# Reshaping a minibinder against 8-oxo-dGTP diphosphatase

The surface this binder covered on 8-oxo-dGTP diphosphatase, from a Porticoccaceae bacterium, centered on an exposed loop mixing charged and hydrophobic side chains, along with the strands beside it. The structures and binding effects here all came from a model, and nothing was measured.

Target sequence: MNVVIGIISRCNDIKIDEVLISKRPKGSLQGDLWEFPGGKIETEEAEFDALRRELKEELDINVSVAEKVLQFSHKYPEELIVFSVWYVRDFNGNATGKEGQKIAWVSCEKLKEYSFPVANTSILRWISQNI

Starting binder, 94 residues: GKLTMREVVRMIRRWGPHKIKEARKALEENPKIDEAYKKLKKLFDNGASVEEILEAIDILMEEAAKKEGSEEAKKAAKLLIEILKKAIKEIASQ

Predicted starting complex, target first:
Amino acid sequence: MNVVIGIISRCNDIKIDEVLISKRPKGSLQGDLWEFPGGKIETEEAEFDALRRELKEELDINVSVAEKVLQFSHKYPEELIVFSVWYVRDFNGNATGKEGQKIAWVSCEKLKEYSFPVANTSILRWISQNI
Amino acid sequence: GKLTMREVVRMIRRWGPHKIKEARKALEENPKIDEAYKKLKKLFDNGASVEEILEAIDILMEEAAKKEGSEEAKKAAKLLIEILKKAIKEIASQ
């Protein structure tokens, strides 16, 4: 399965970058863990189109500038998932949790205070090294 | 709309990531420039006009560079003046 992930960033000022993280409503196996927004890439869909569609659906934002920064795979008991990670530098709209999820804008320094699935380790490392 | 630091930084980020990183380093390495930047942010928060902000950028950064007294501070002040004013003018032209 192929999944696109958005590292959605904003700056309130020059000194602080924040990234958007989300938390699914209670009822999933990982319901207490935070995650980065994204979703499944559909058949014959380009990665950037999937990113734009998923972020519009989940957060009501329109991506304008983004670039792919990572790709990795993680094997789950039932399937292999390939993650394509895109850094979103510019978007229009105000992010809201349209699917009932919690969202938070978190400074890159404070991300270590949140719990993420093990699969997100390389995403967190990239953020710490590049934002 | 009212001009905010968020909008200014958003404009700078559209040029690419390098200018923000360069500016951040300049602030980290030059305490008086950092103090001037904090004063400038208060002007945005208090709703100063575009013209007031443009004038304040020159005054605050040049005074801070003089107080710091190094060539590094002069370069930092020039960088901050250049990127902030360019971004503001680009926003105003939209």

Each mutant was built on and compared with the template, meaning the best design so far. Residues belong to the binder unless marked as the target's.

## Arg13 to Asn, Arg14 to Trp

Predicted affinity fell with these helix 1 changes, and the mutant had no reliable pose. Arg13 had formed a salt bridge with target Asp17, and Arg14 with target Asp90. Neither neutral replacement could supply that charge pairing.

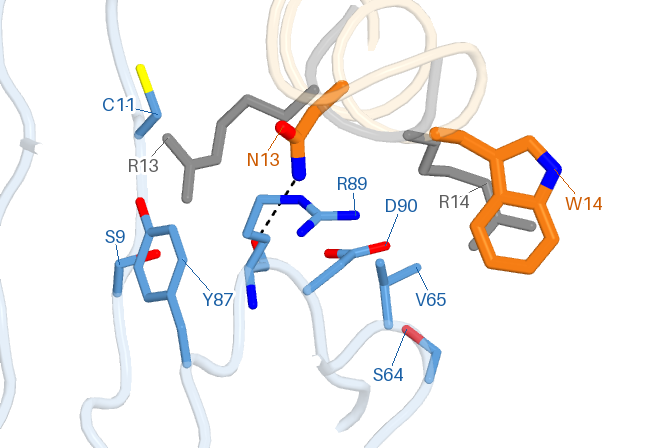
Arg13 to Asn and Arg14 to Trp near target Tyr87 and Asp90, with old side chains gray, new ones orange and the target blue. Each close-up shows one of several predicted models, with close polar atoms joined by dashes; some don't hold up in repeat predictions, and the text doesn't count them.

## Arg10 to Tyr, Tyr37 to Thr

This mutant was predicted to bind more weakly, and its placement was uncertain. Arg10 in helix 1 had bonded to target Asp90, Phe91 and Asn92, while Tyr37 in helix 3 lay across target Asp13, Ile14 and Lys15. Losing either the charge or the broad ring could have been responsible.

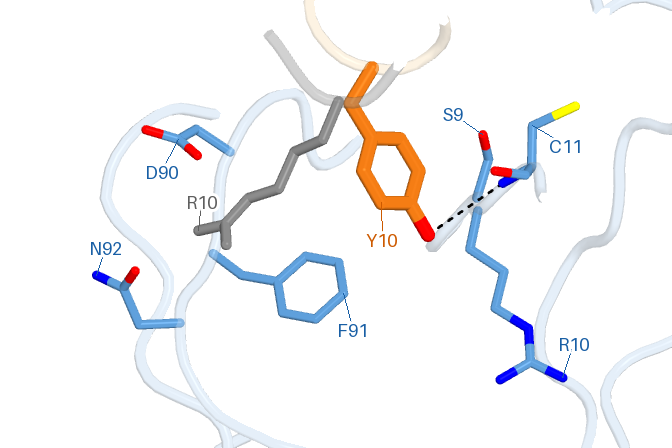
Arg10 to Tyr beside target Asp90, Phe91 and Asn92.

## Arg13 to Phe, Ile20 to Thr

Predicted affinity dropped sharply, leaving no dependable pose. Ile20 in helix 2 had only grazed target Ile14, so the likelier cause was Phe, which could not reproduce Arg13's hydrogen bonds to target Ser9 and Tyr87 or its salt bridge.

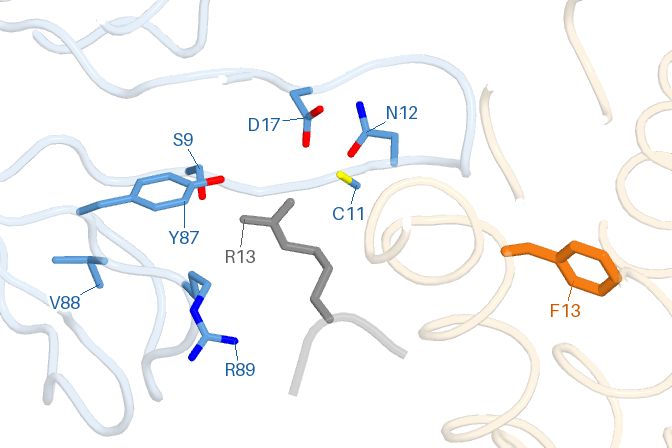
Arg13 to Phe, overlaid on the template's pose, near target Ser9, Asp17 and Tyr87.

## Arg10 to Ser, Arg13 to Asp, Arg14 to Asn, Gly16 to Trp

By the model, this mutant was far less likely to bind, and it could not be placed confidently. Helix 1 lost the arginines facing target Asp17 and Asp90 and gained a potentially repulsive acid. Trp may also have crowded the loop near target Arg89.

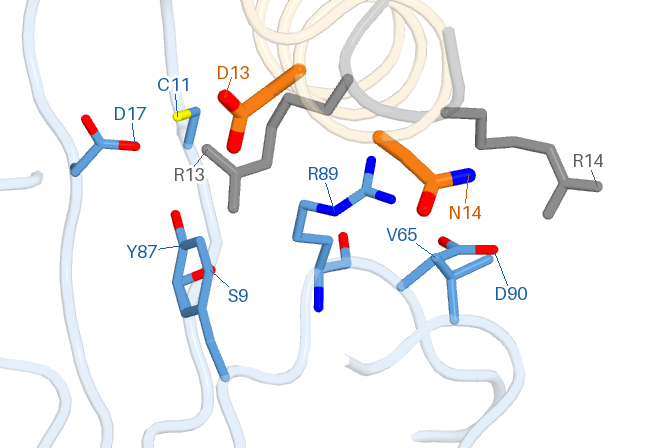
Arg13 to Asp and Arg14 to Asn, overlaid on the template's pose, near target Asp17 and Asp90.

## Arg10 to Ser, Arg14 to Leu

Predicted affinity was lower, with no trustworthy pose. Both arginines had paired with target Asp90, so leaving that acid without a positive partner was a plausible cause.

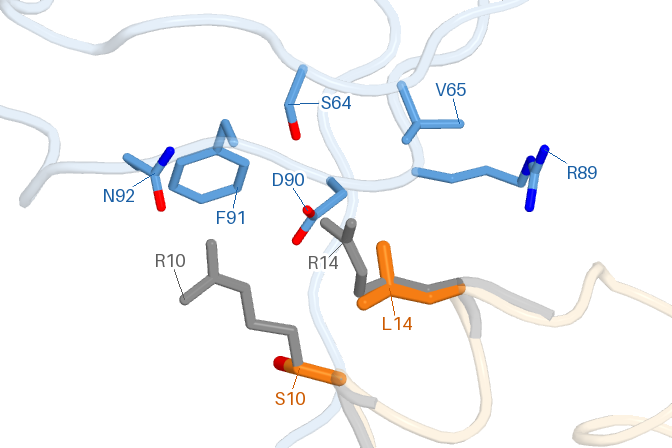
Arg10 to Ser and Arg14 to Leu, overlaid on the template's pose, around target Asp90.

## Arg6 to Tyr, Leu27 to Ile

Predicted affinity rose sharply, and this mutant became the template. In helix 1, Tyr6 gave up a hydrogen bond to target Asn12 but still packed against it, and removed a positive charge near target Arg10. Ile27 in helix 2 covered target Ile14 and Lys15 as Leu had.

Elsewhere, Arg13 and Pro17 settled against target Tyr87, although Arg13 loosened from target Ser9 and Cys11. Reduced repulsion and a shifted fit may both have helped, but neither change was tested alone.

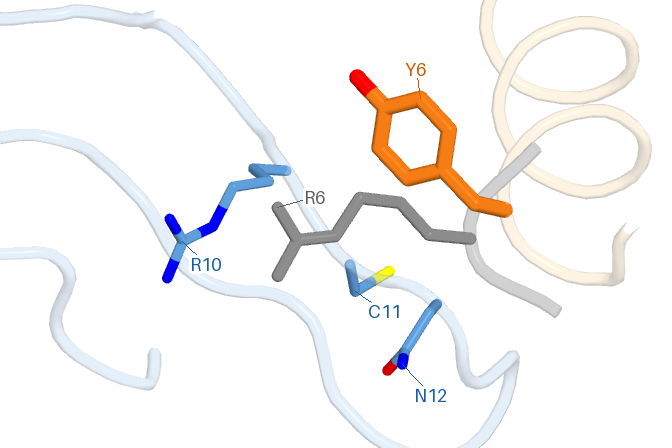
Arg6 to Tyr beside target Arg10 and Asn12.

## Tyr6 to Leu, Pro17 to Glu, Ile20 to Val, Arg24 to Lys

The mutant was predicted to bind much more weakly, and its pose was unresolved. In helix 2, Pro17 had rested on target Tyr87 and Trp126, an aromatic patch probably ill suited to Glu. Arg24 had bonded to target Asp17 and the backbone of target Ile14, which the shorter Lys might not have managed together.

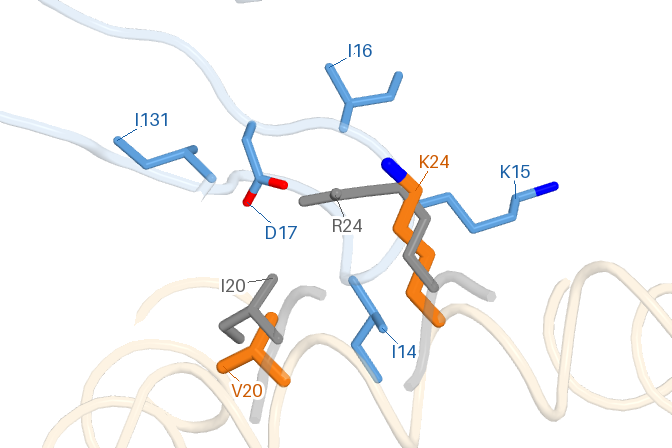
Arg24 to Lys and Ile20 to Val near target Ile14 and Asp17.

## Tyr6 to Thr, Arg13 to Met, Arg14 to Met, Pro17 to Thr

Predicted affinity fell steeply, and no convincing pose emerged. Met offered length but no charge for target Asp90, while the threonines replaced rings that had packed on target Asn12, Tyr87 and Trp126.

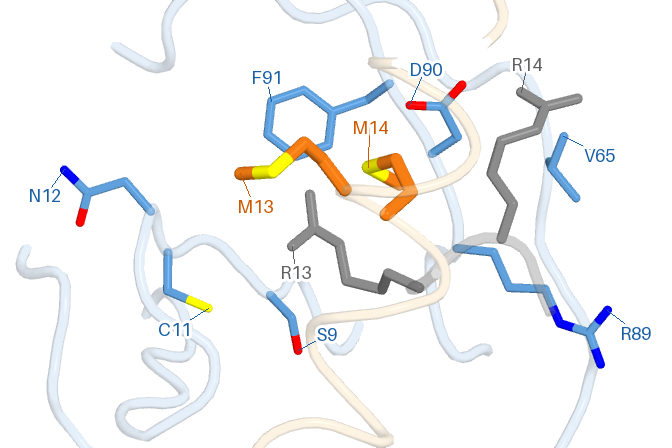
Arg13 to Met and Arg14 to Met, overlaid on the template's pose, near target Ser9 and Asp90.

## Met5 to Gln, Arg13 to Leu

These helix 1 changes were predicted to weaken binding greatly, leaving the docking uncertain. Met5 had merely brushed target Asn12, whereas Arg13 had packed on target Ser9 and Tyr87. Leu may have lacked the reach and polarity for that site.

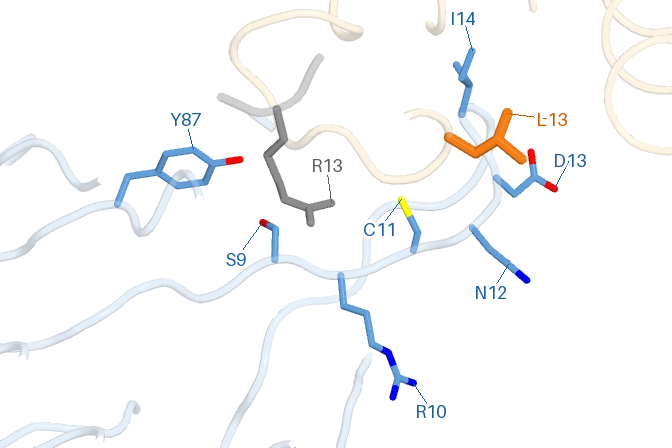
Arg13 to Leu, overlaid on the template's pose, near target Ser9 and Tyr87.

## Tyr6 to Gln, Arg14 to Tyr, Asp34 to Gln, Tyr37 to Phe

Predicted affinity was far lower, without a reliable pose. The changes removed the charges pairing Arg14 with target Asp90 and helix 3's Asp34 with target Lys15. Phe also lacked the hydroxyl available to Tyr37 for hydrogen bonding to the target loop.

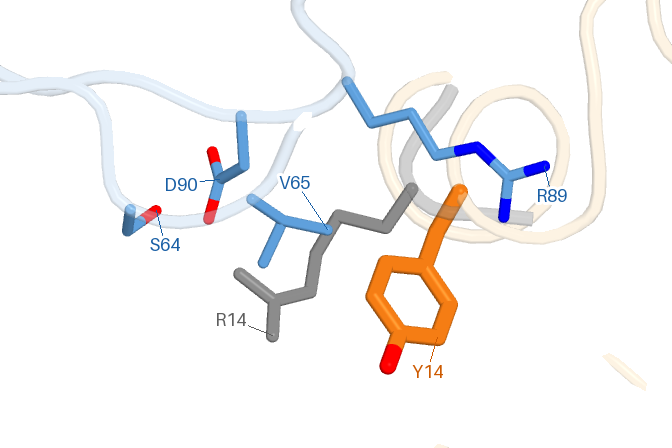
Arg14 to Tyr near target Arg89 and Asp90.

## Met5 to Pro, Gly16 to Ala

The model made this mutant much less likely to bind and could not position it confidently. Both residues had been at the fringe of the interface, so contacts did not explain the loss. Pro may have disturbed helix 1, or Ala strained the following loop.

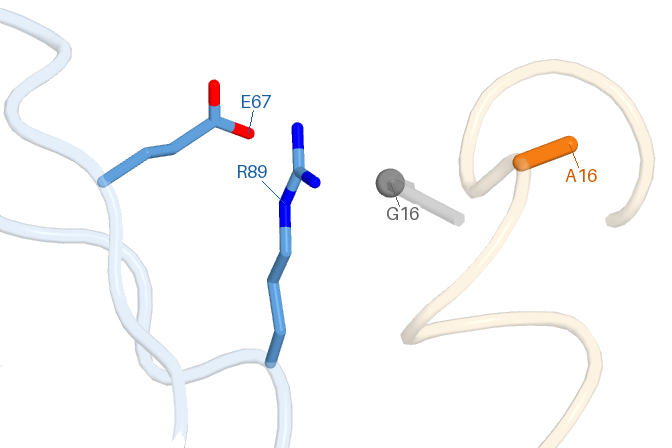
Gly16 to Ala, overlaid on the template's pose, near target Glu67 and Arg89.

## Tyr6 to Asn, Arg13 to Gln, Arg14 to Asn, Arg24 to Tyr

A large fall in predicted affinity followed, with no settled pose. Arg14 and Arg24 had paired with target Asp90 and Asp17, and neutral polar groups were probably poor substitutes.

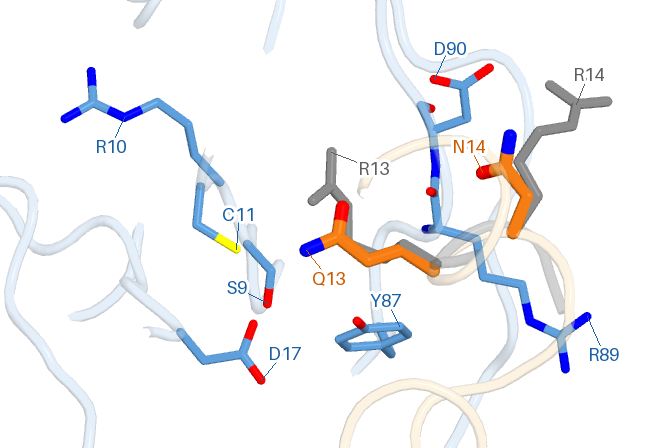
Arg13 to Gln and Arg14 to Asn, overlaid on the template's pose, near target Asp17 and Asp90.

## Val9 to Ile, Arg10 to Lys, Ile59 to Lys, Leu84 to Phe

This mutant was predicted to bind more tightly and became the new template. In helix 1, Ile9 packed along target Cys11 through Ile14, which Val had only skimmed. Phe84 in helix 5 likewise made firmer contact with target Ile14.

Lys10 kept the bonds to target Asp90, Phe91 and Asn92, and Lys59 in helix 4 had no lasting target contact. Fuller packing plausibly outweighed the loss of Lys41's salt bridge to target Asp13, though no change was isolated.

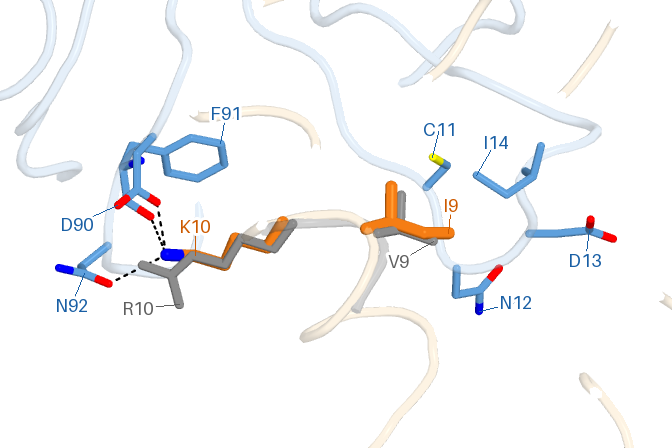
Val9 to Ile and Arg10 to Lys near target Ile14 and Asp90.

## Lys10 to Arg, Ala23 to Met, Ile27 to Leu, Ile83 to Ser

Predicted affinity fell, for reasons the contacts left unclear. Arg10 retained Lys's bonds, and Met23 and Leu27 in helix 2 still packed on target Ile14. Position 83 in helix 5 made no steady target contact, so Ser may have affected the binder's own fold.

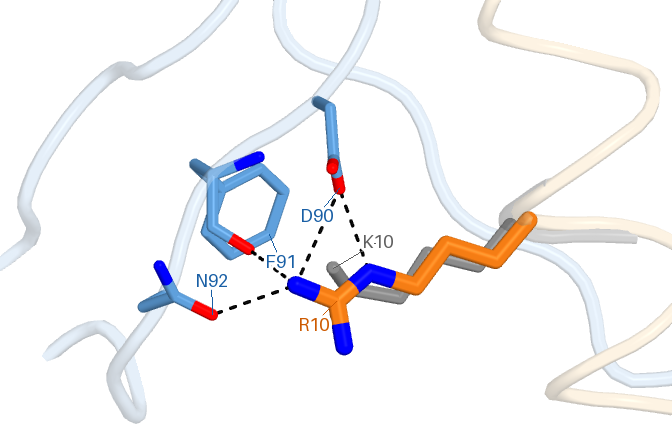
Lys10 to Arg beside target Asp90, Phe91 and Asn92.

## Tyr6 to Leu, Glu28 to Asp

Binding was predicted to weaken substantially. Leu6 still touched target Asn12, and position 28 in helix 2 stayed at the edge of target Lys15. Ile27 lost its packing on target Ile14, a modest difference that did not fully explain the drop.

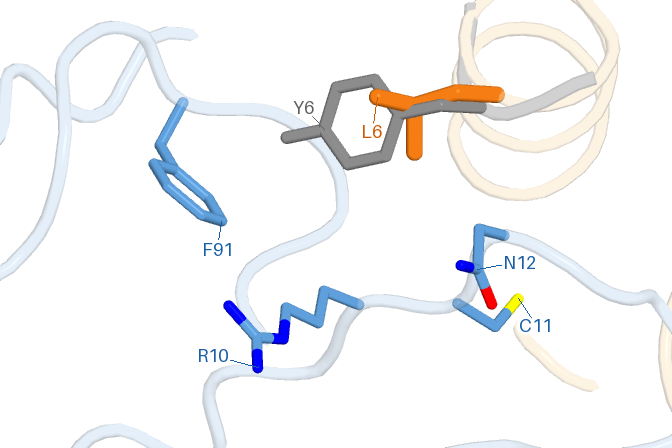
Tyr6 to Leu beside target Asn12.

## Arg14 to Tyr, Glu28 to Asp

Predicted affinity was much lower. Tyr14 lost the salt bridge to target Asp90 and the backbone hydrogen bond to target Arg89. Tyr6 and Ile9 also left target Asn12, suggesting that helix 1 had shifted. Asp28, shared with the previous mutant, could have contributed too.

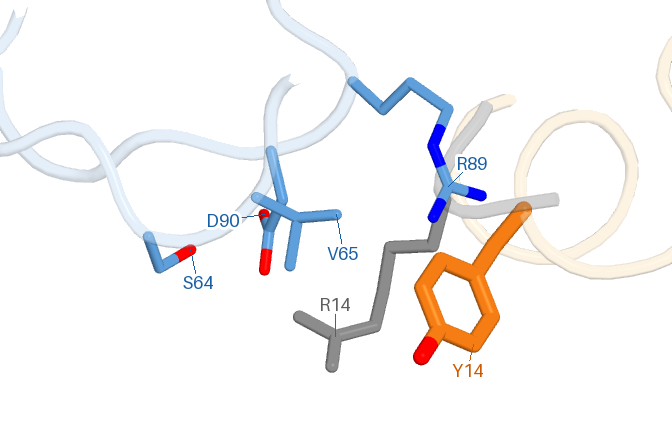
Arg14 to Tyr near target Val65, Arg89 and Asp90.

## Tyr6 to Glu, Tyr37 to Arg

This pair was predicted to weaken binding greatly. Glu6 still packed on target Asn12. Arg37 gained a salt bridge to target Asp13, but lost Tyr's packing and hydrogen bond at target Ile14 and brought a like charge near target Lys15. The new salt bridge apparently could not compensate.

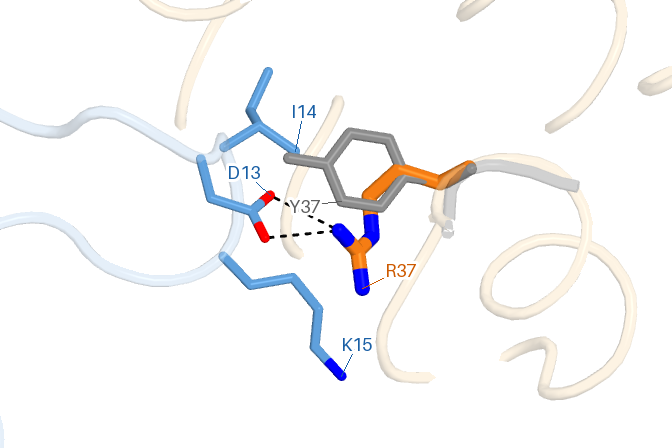
Tyr37 to Arg beside target Asp13, Ile14 and Lys15.

## The final design and what the target wants

The best design carried Arg6 to Tyr, Val9 to Ile, Arg10 to Lys, Leu27 to Ile, Ile59 to Lys and Leu84 to Phe. Its interface was modelled confidently, and its predicted affinity was far above the starting binder's.

Final sequence: GKLTMYEVIKMIRRWGPHKIKEARKAIEENPKIDEAYKKLKKLFDNGASVEEILEAIDKLMEEAAKKEGSEEAKKAAKLLIEIFKKAIKEIASQ

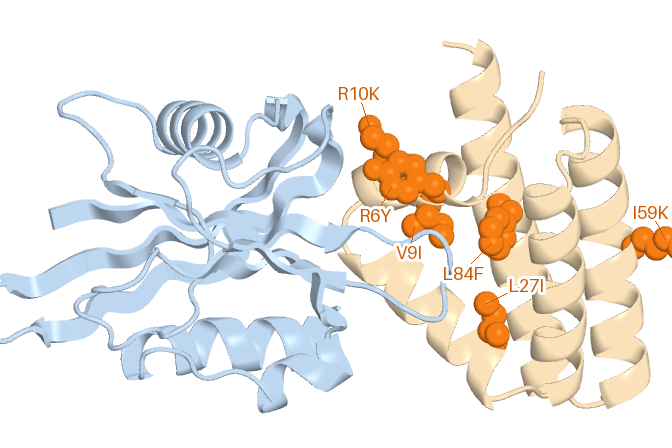
The final complex, with the target pale blue, the binder pale orange and changed side chains as orange spheres.

The predictions favored positive side chains facing the target's acids: Lys10 and Arg14 at target Asp90, and Arg13 and Arg24 at target Asp17. They also favored hydrophobic cover for target Ile14 from Ile9, Ala23, Ile27 and Phe84. Rings suited the other main contacts, with Tyr6 on target Asn12, Pro17 on target Tyr87 and Trp126, and Tyr37 across the target loop, where Asp34 paired with target Lys15.

The predictions disfavored mutants that neutralized positions 10, 13, 14 or 24, replaced either tyrosine, or changed Gly16 or Pro17. Since the changes always came in groups, these preferences are inferences, best supported for Arg13, Arg14 and the two tyrosines, where varied replacements consistently accompanied lower predicted affinity.